Substitutions in a nanobody designed against a Pseudomonadota toxin

The target was a toxin from Pseudomonadota, or possibly one domain of it: MTGERLCILRLTSQAEADLEEIWLYGESEWSAAQADRYVDGLMAVLNLLCDMPGIARERMEFRPLVRIHPSGSHLIIYRMEEGGNLDVLRILGGCQNWRRLLEVLE

The starting nanobody, numbered sequentially rather than by an antibody scheme, was: QVQLQESGGGLVQAGGSLRLSCAASGSTSGIQFIGWYRQAPGKQRELVAVIYNGEAHYADSVKGRFTISRDNAKNTVYLQMDSLRPEDTAVYYCNAYSTLDGGRDYWGQGTQVTVSS

This is the structural model for those sequences.
């Protein structure tokens, strides 16, 4: 992981559940070790987005306004708080109807 | 394992240019993103530029002055720094994240850049 953080990652309970589902799927399809590596990769991307928020642009077509960034087989749905913290709202698979799921975000 | 070796730092007058190099060796095929951080005395380390998914991204403080590029044949990443200012003075670190071997950050030892007024 990076040695110093300028940004704090916050995950909603839905995003935490999304990560758990991703881990369980990876474990069932490959192995616990491979599931760990995949989730660690997602976390590394989240830290990168924290360090450089401009990597993903705000999507003006959604309410609330969110940023969407692909990582591996998933989409990271997040927003930046005014204090510089990164709020992860969802981490959704490419096969999910993610547009419908985004309609219920607060 | 990935090893990163920086070079190209030094002393330069304000308005001048430097080109930093980061040579990557080892299991480099798994590198997901690679770039440059810098740390000035008394300040927190900050991400300056990164290549991720084949695209370059920059901190606002360096946009238009710095250019990151990658030569895959040489496994080398460059940071071209133009129009240097005294506030660019820092130790510059090459950093890579690799998905191989359980996912891991790798850091070079850093190279000093000093911009005199």
């Amino acid at each position: 992981m990076t040695g110093e953080r300028l940004c704090i990652l916050r995950l909603t309970s839905q995003a935490e559940a999304d990560l758990e589902e991703i881990w369980l799927y990876g474990e069932s399809e490959w192995s616990a070790a491979q599931a760990d590596r995949y989730v660690d990769g997602l976390m590394a991307v989240l830290n990168l987005l924290c360090d450089m928020p401009g990597i993903a642009r705000e999507r003006m077509e959604f309410r609330p306004l969110v940023r969407i960034h692909p990582s591996g087989s998933h989409l990271i749905i997040y927003r930046m708080e005014e204090g510089g913290n990164l709020d992860v709202l969802r981490i959704l698979g490419g096969c999910q109807n993610w547009r419908r799921l985004l309609e219920v975000l607060e | 394992q990935v090893q990163l070796q920086e070079s190209g730092g030094g002393l330069v007058q304000a308005g001048g240019s430097l080109r930093l190099s980061c040579a990557a060796s080892g299991s480099t095929s798994g590198i997901q993103f690679i770039g440059w951080y810098r740390q000035a005395p008394g300040k927190q380390r900050e991400l300056v530029a990164v290549i991720y998914n084949g695209e370059a991204h920059y901190a606002d403080s360096v946009k238009g002055r710095f250019t990151i590029s990658r030569d895959n044949a040489k496994n080398t990443v460059y940071l071209q720094m133009d129009s240097l200012r005294p506030e660019d003075t820092a130790v510059y670190y090459c950093n890579a994240y690799s998905t191989l071997d359980g996912g891991r950050d790798y850091w070079g030892q850093g190279t000093q850049v000093t911009v005199s007024s």

All structures and binding effects described here were computed, and none was measured.

The first step combined G102Q and D105L in the binder's CDR3. G102 had grazed target R37 and D40, while D105 had no stable contact. The pair was predicted to weaken binding, so the starting design remained the incumbent, the best design so far and the basis for the next step. The variant could not be placed reliably on the target, which the sparse original contacts did not explain.

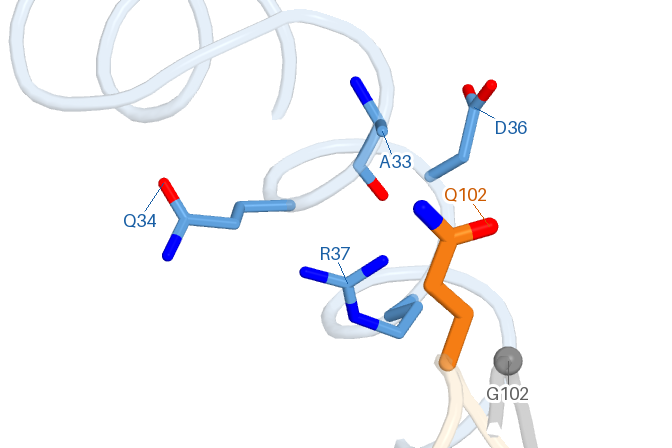
G102Q overlaid on the earlier pose, with the old side chain in gray, the new one in orange, and target A33, Q34, D36 and R37 in blue. Here and below, any dashes link polar atoms that lie close in one sampled model; the description keeps to bonds found in a majority of the models.

The second step paired D105S with F33I in CDR1, where the phenylalanine had rested against target A44 and L48. Binding was expected to be far weaker than the incumbent's. No dependable pose emerged, possibly because a branched side chain could not cover this nonpolar helical patch as the flat ring had.

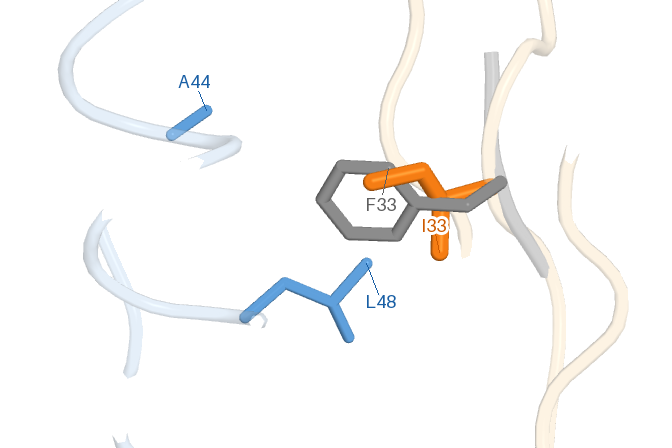
F33I overlaid on the earlier pose, with target A44 and L48.

Next, F33L replaced the same ring, and N53Q lengthened a CDR2 residue that lacked a steady partner. Carrying both, the binder formed a much weaker modelled interaction than the incumbent did. Its placement was uncertain. Leucine preserved hydrophobicity, so ring shape may have mattered, although N53Q could have contributed.

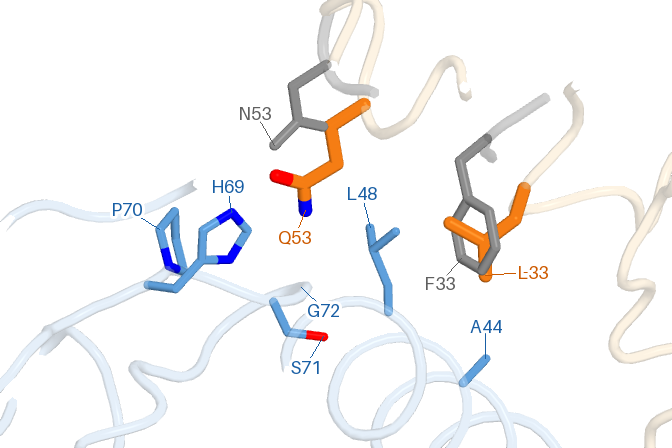
F33L and N53Q, with target A44, L48, H69, P70, S71 and G72.

The fourth step joined A59F, at a CDR2 residue that skimmed target M52, to D105V, at a residue without lasting contacts. Predicted binding went down sharply. The variant had no reliable pose, and crowding by the larger side chain at position 59 was only one possible cause.

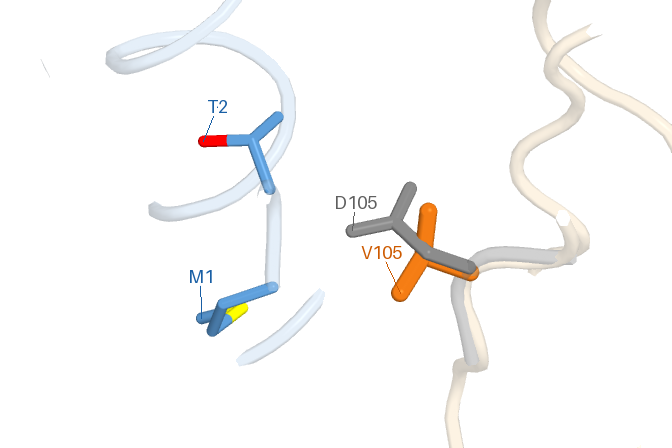
D105V overlaid on the earlier pose, with target M1 and T2.

Y97N and D105I were then made in CDR3, where only the tyrosine had been packed against the target, at A44. The result was a predicted loss of affinity. Both N97 and I105 merely brushed A44, suggesting that neither made up for the surface the ring had buried.

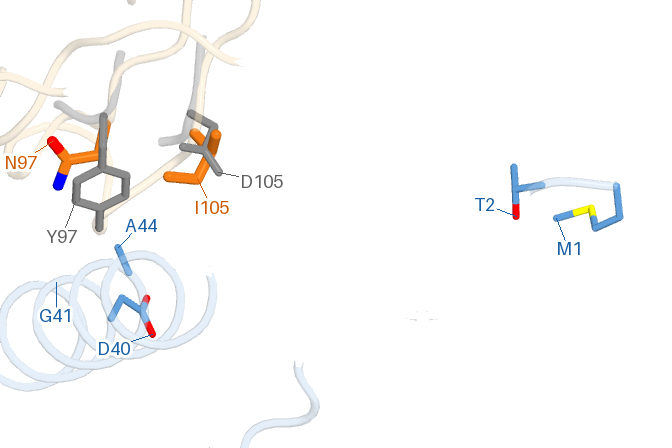
Y97N and D105I, with target M1, T2, D40, G41 and A44.

The sixth step introduced Y52A and Y97D. Binder Y52, in CDR2, had lain against target V45, L48, I55 and H69 and hydrogen-bonded to H69, while Y97 had covered A44. The substitutions greatly weakened computed binding. No trustworthy pose was found, plausibly because two large contact residues were lost at once.

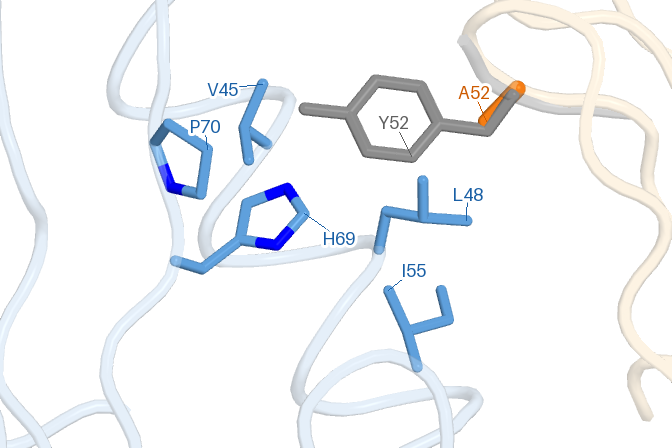
Y52A overlaid on the earlier pose, with target V45, L48, I55, H69 and P70.

The seventh step introduced H57F and G102E. Binder H57, in CDR2, had leaned on target I55, and G102 had lightly touched R37 and D40. Binding was expected to be stronger than the incumbent's, and both substitutions were carried forward. F57 contacted target M52 as well as I55, binder V50 also reached M52, and E102 had no steady partner. Better burial of the nonpolar methionine was a likely reason, though the substitutions were not tested separately.

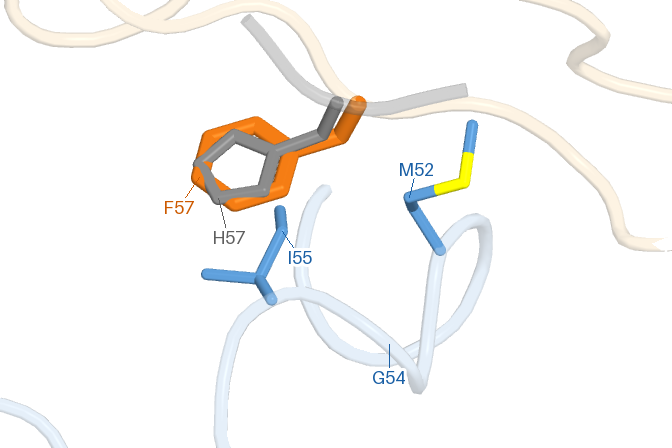
H57F, with target M52, G54 and I55.

On this new incumbent, F33I and F57S replaced the rings lying over target A44 and L48 and over M52 and I55, respectively. With them, the binder formed a far weaker predicted interaction. It could not be positioned with confidence, consistent with reduced cover of two hydrophobic patches.

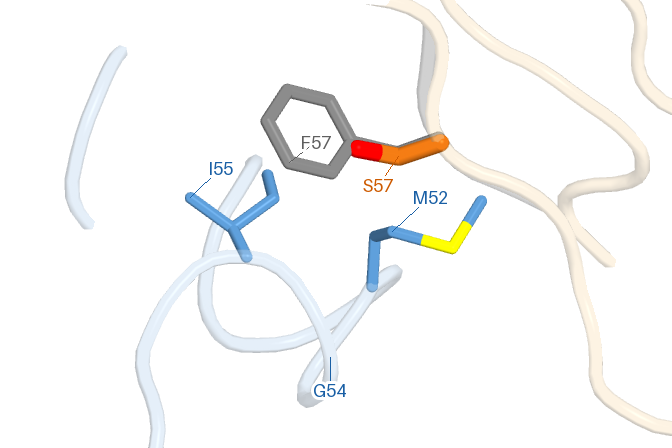
F57S overlaid on the earlier pose, with target M52, G54 and I55.

The ninth step combined F57I, at the contact with target M52 and I55, and Y97F, at the contact with A44. Modelled binding fell steeply. No clear pose remained even though both new residues were hydrophobic, which suggested a role for the ring at 57, the hydroxyl at 97, or both.

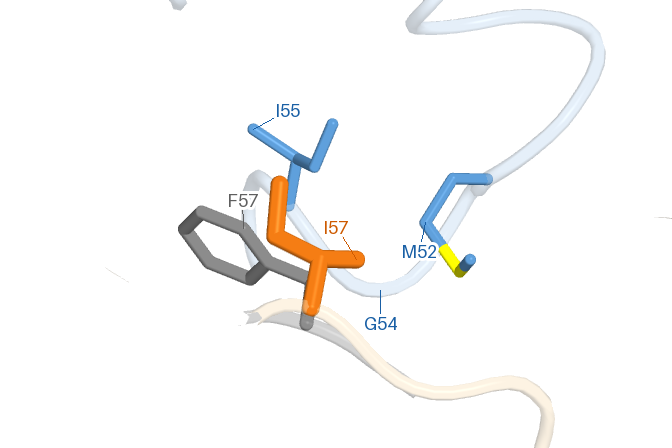
F57I overlaid on the earlier pose, with target M52, G54 and I55.

V50Q and F57Y followed in CDR2, where V50 had sat against target L48 and M52, and F57 against M52 and I55. The variant showed a large loss of predicted affinity. Its binding mode was unresolved. Both substitutions brought polar groups to a nonpolar surface, where shedding water may have been costly.

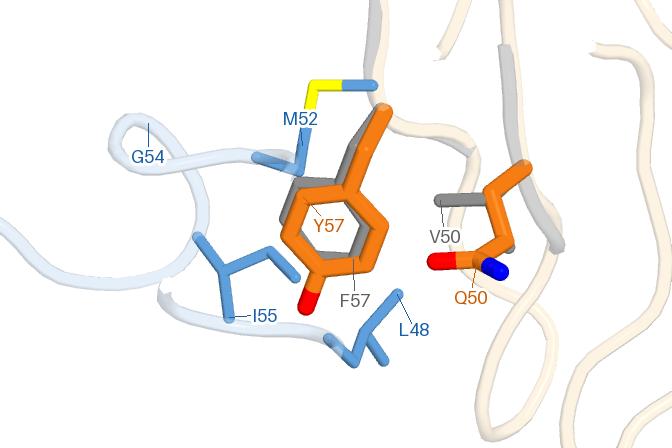
F57Y and V50Q overlaid on the earlier pose, with target L48, M52, G54 and I55.

The eleventh step made Y97S and D105K. In the incumbent, Y97 lay on target A44, and D105 just reached target R5. The pair was computed to weaken binding severely. No reliable pose resulted. Loss of the ring was a possible cause, as was a positive charge placed near the arginine.

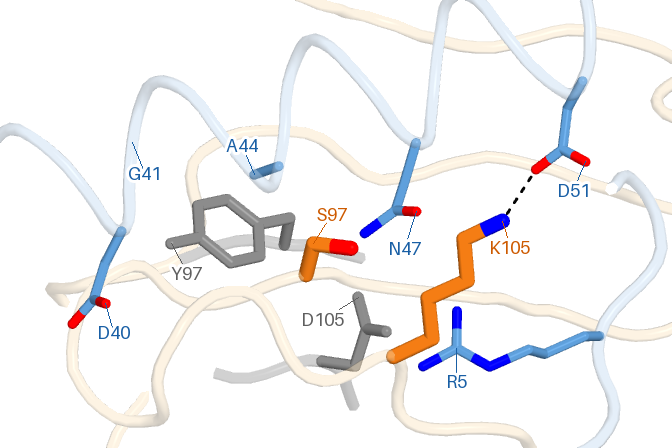
D105K and Y97S, with target R5, D40, G41, A44, N47 and D51.

F57I and Y58I then altered adjacent CDR2 residues, the first packed against target M52 and I55 and the second only grazing M52. Expected binding was far below the incumbent's. The variant had no convincing placement, perhaps because β-branched side chains fitted this surface less well than rings.

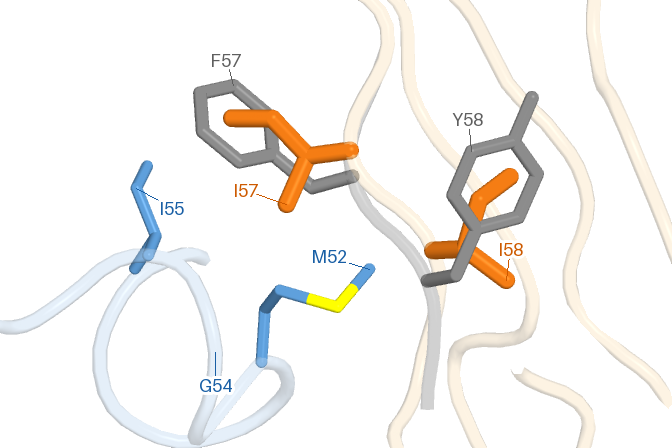
F57I and Y58I, with target M52, G54 and I55.

The thirteenth step made Y52K and Y97G. Binder Y52 had contacted target L48, I55 and H69, with a hydrogen bond to the histidine, and Y97 had contacted A44. The resulting binder's modelled interaction was much weaker than the incumbent's. Its pose was undetermined. A charge beside hydrophobic residues and the removal of the side chain at 97 could each have been responsible.

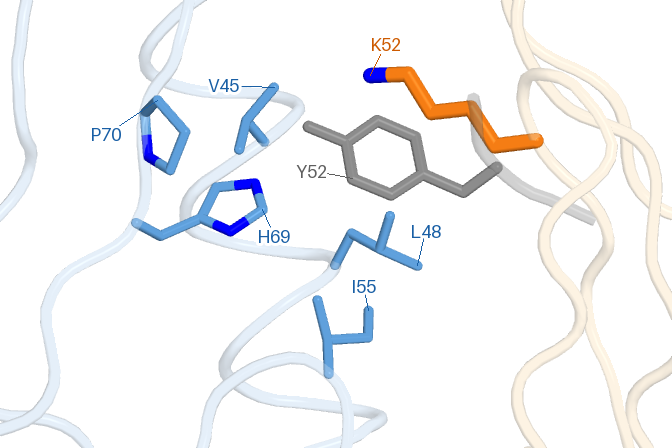
Y52K overlaid on the earlier pose, with target V45, L48, I55, H69 and P70.

Y52I next replaced the same tyrosine, together with Q32L at a CDR1 residue in marginal contact with target V45. Predicted binding went up, and the variant became the incumbent. The pose shifted, with L32 settling on target G41 and V45, and I52 on V45 and H69. Binder F33 gained target V45, binder L47 gained target L48, and binder N53 hydrogen-bonded to the backbone of target P70, while V50 and F57 lost target M52. Closer nonpolar packing around V45 probably helped offset these losses and that of the tyrosine's hydrogen bond, but neither substitution could be credited alone.

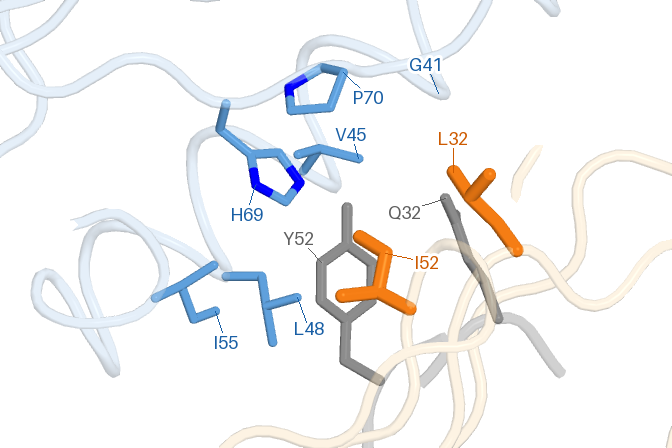
Y52I and Q32L, with target G41, V45, L48, I55, H69 and P70.

The fifteenth step combined L32A, at the contact with target G41 and V45, and Y58L, at a residue that skimmed M52. A large predicted loss of affinity followed. No dependable pose was obtained. Alanine may have been too short to reach the helix, although the loss of Y58 could also have mattered.

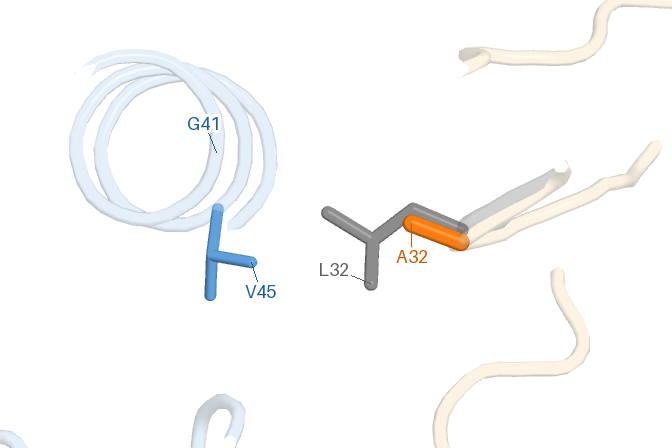
L32A, with target G41 and V45.

F33V and F57M then replaced one ring spanning target A44, V45 and L48 and another resting on I55. Together they were predicted to weaken binding greatly. The complex could not be modelled with confidence. As in the other pairs that altered F33, loss of its broad aromatic face was a plausible cause.

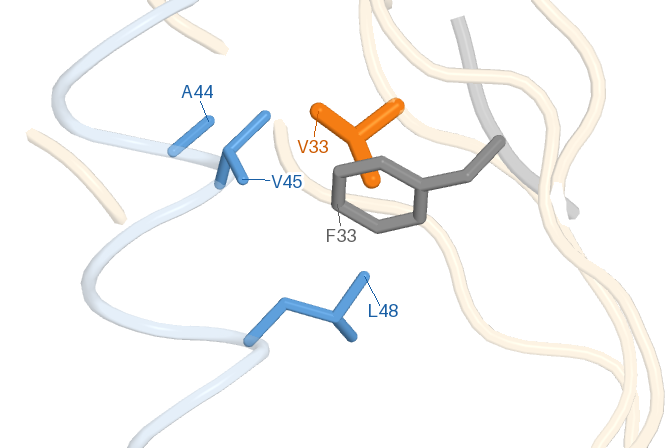
F33V, with target A44, V45 and L48.

The seventeenth step made F57H, returning histidine to the contact with target I55, and L100S, at a CDR3 residue with no stable partner. Binding was expected to exceed the incumbent's, and both were kept. H57 still lay against I55, and S100 made no steady contact. Elsewhere, binder I52 gained target L48, and binder R104 packed against target D40 and formed a salt bridge with it. The benefit thus appeared indirect, perhaps through an adjustment of CDR3, and could not be assigned to either substitution.

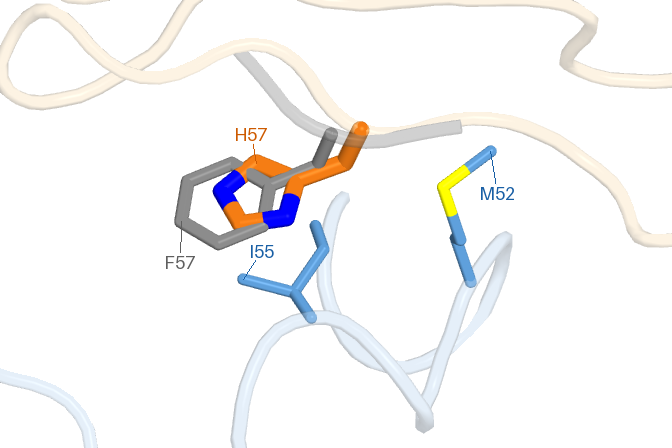
F57H, with target M52 and I55.

This variant was the best overall, with a confidently modelled interface and far better predicted binding than the start. It carried Q32L, Y52I, L100S and G102E: QVQLQESGGGLVQAGGSLRLSCAASGSTSGILFIGWYRQAPGKQRELVAVIINGEAHYADSVKGRFTISRDNAKNTVYLQMDSLRPEDTAVYYCNAYSTSDEGRDYWGQGTQVTVSS

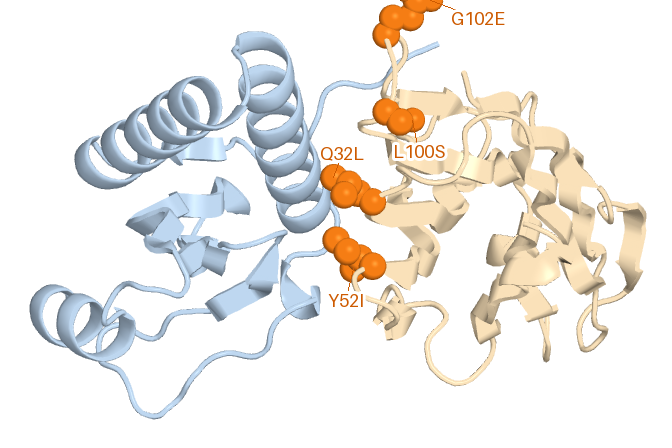
The final complex, with the target in pale blue, the binder in pale orange, and side chains that differ from the start as orange spheres.

Overall, the predictions favored hydrophobic cover of the target's helical face at G41, A44, V45 and L48. In the binder, this meant leucine at 32, phenylalanine at 33, aliphatic residues at 47, 50 and 52, and tyrosine at 97, which in the final model also hydrogen-bonded to the backbone of target D40. Binder L47 additionally reached target D51 and M52, framework Q44 lay against target E4 and L6, and either histidine or phenylalanine at 57 suited target I55. Polar links surrounded this core, from binder Y37 to target D51, N53 to the P70 backbone, and R104 to D40.

The predictions disfavored variants that replaced binder F33 or Y97, shortened L32, put alanine or lysine at 52 or glutamine at 50, or placed serine, isoleucine, tyrosine or methionine at 57. Variants altering Y58, A59 or D105 also fared poorly despite those residues' scant contacts. Because every step changed two residues, these cautions applied to the pairs tested and only tentatively to single substitutions.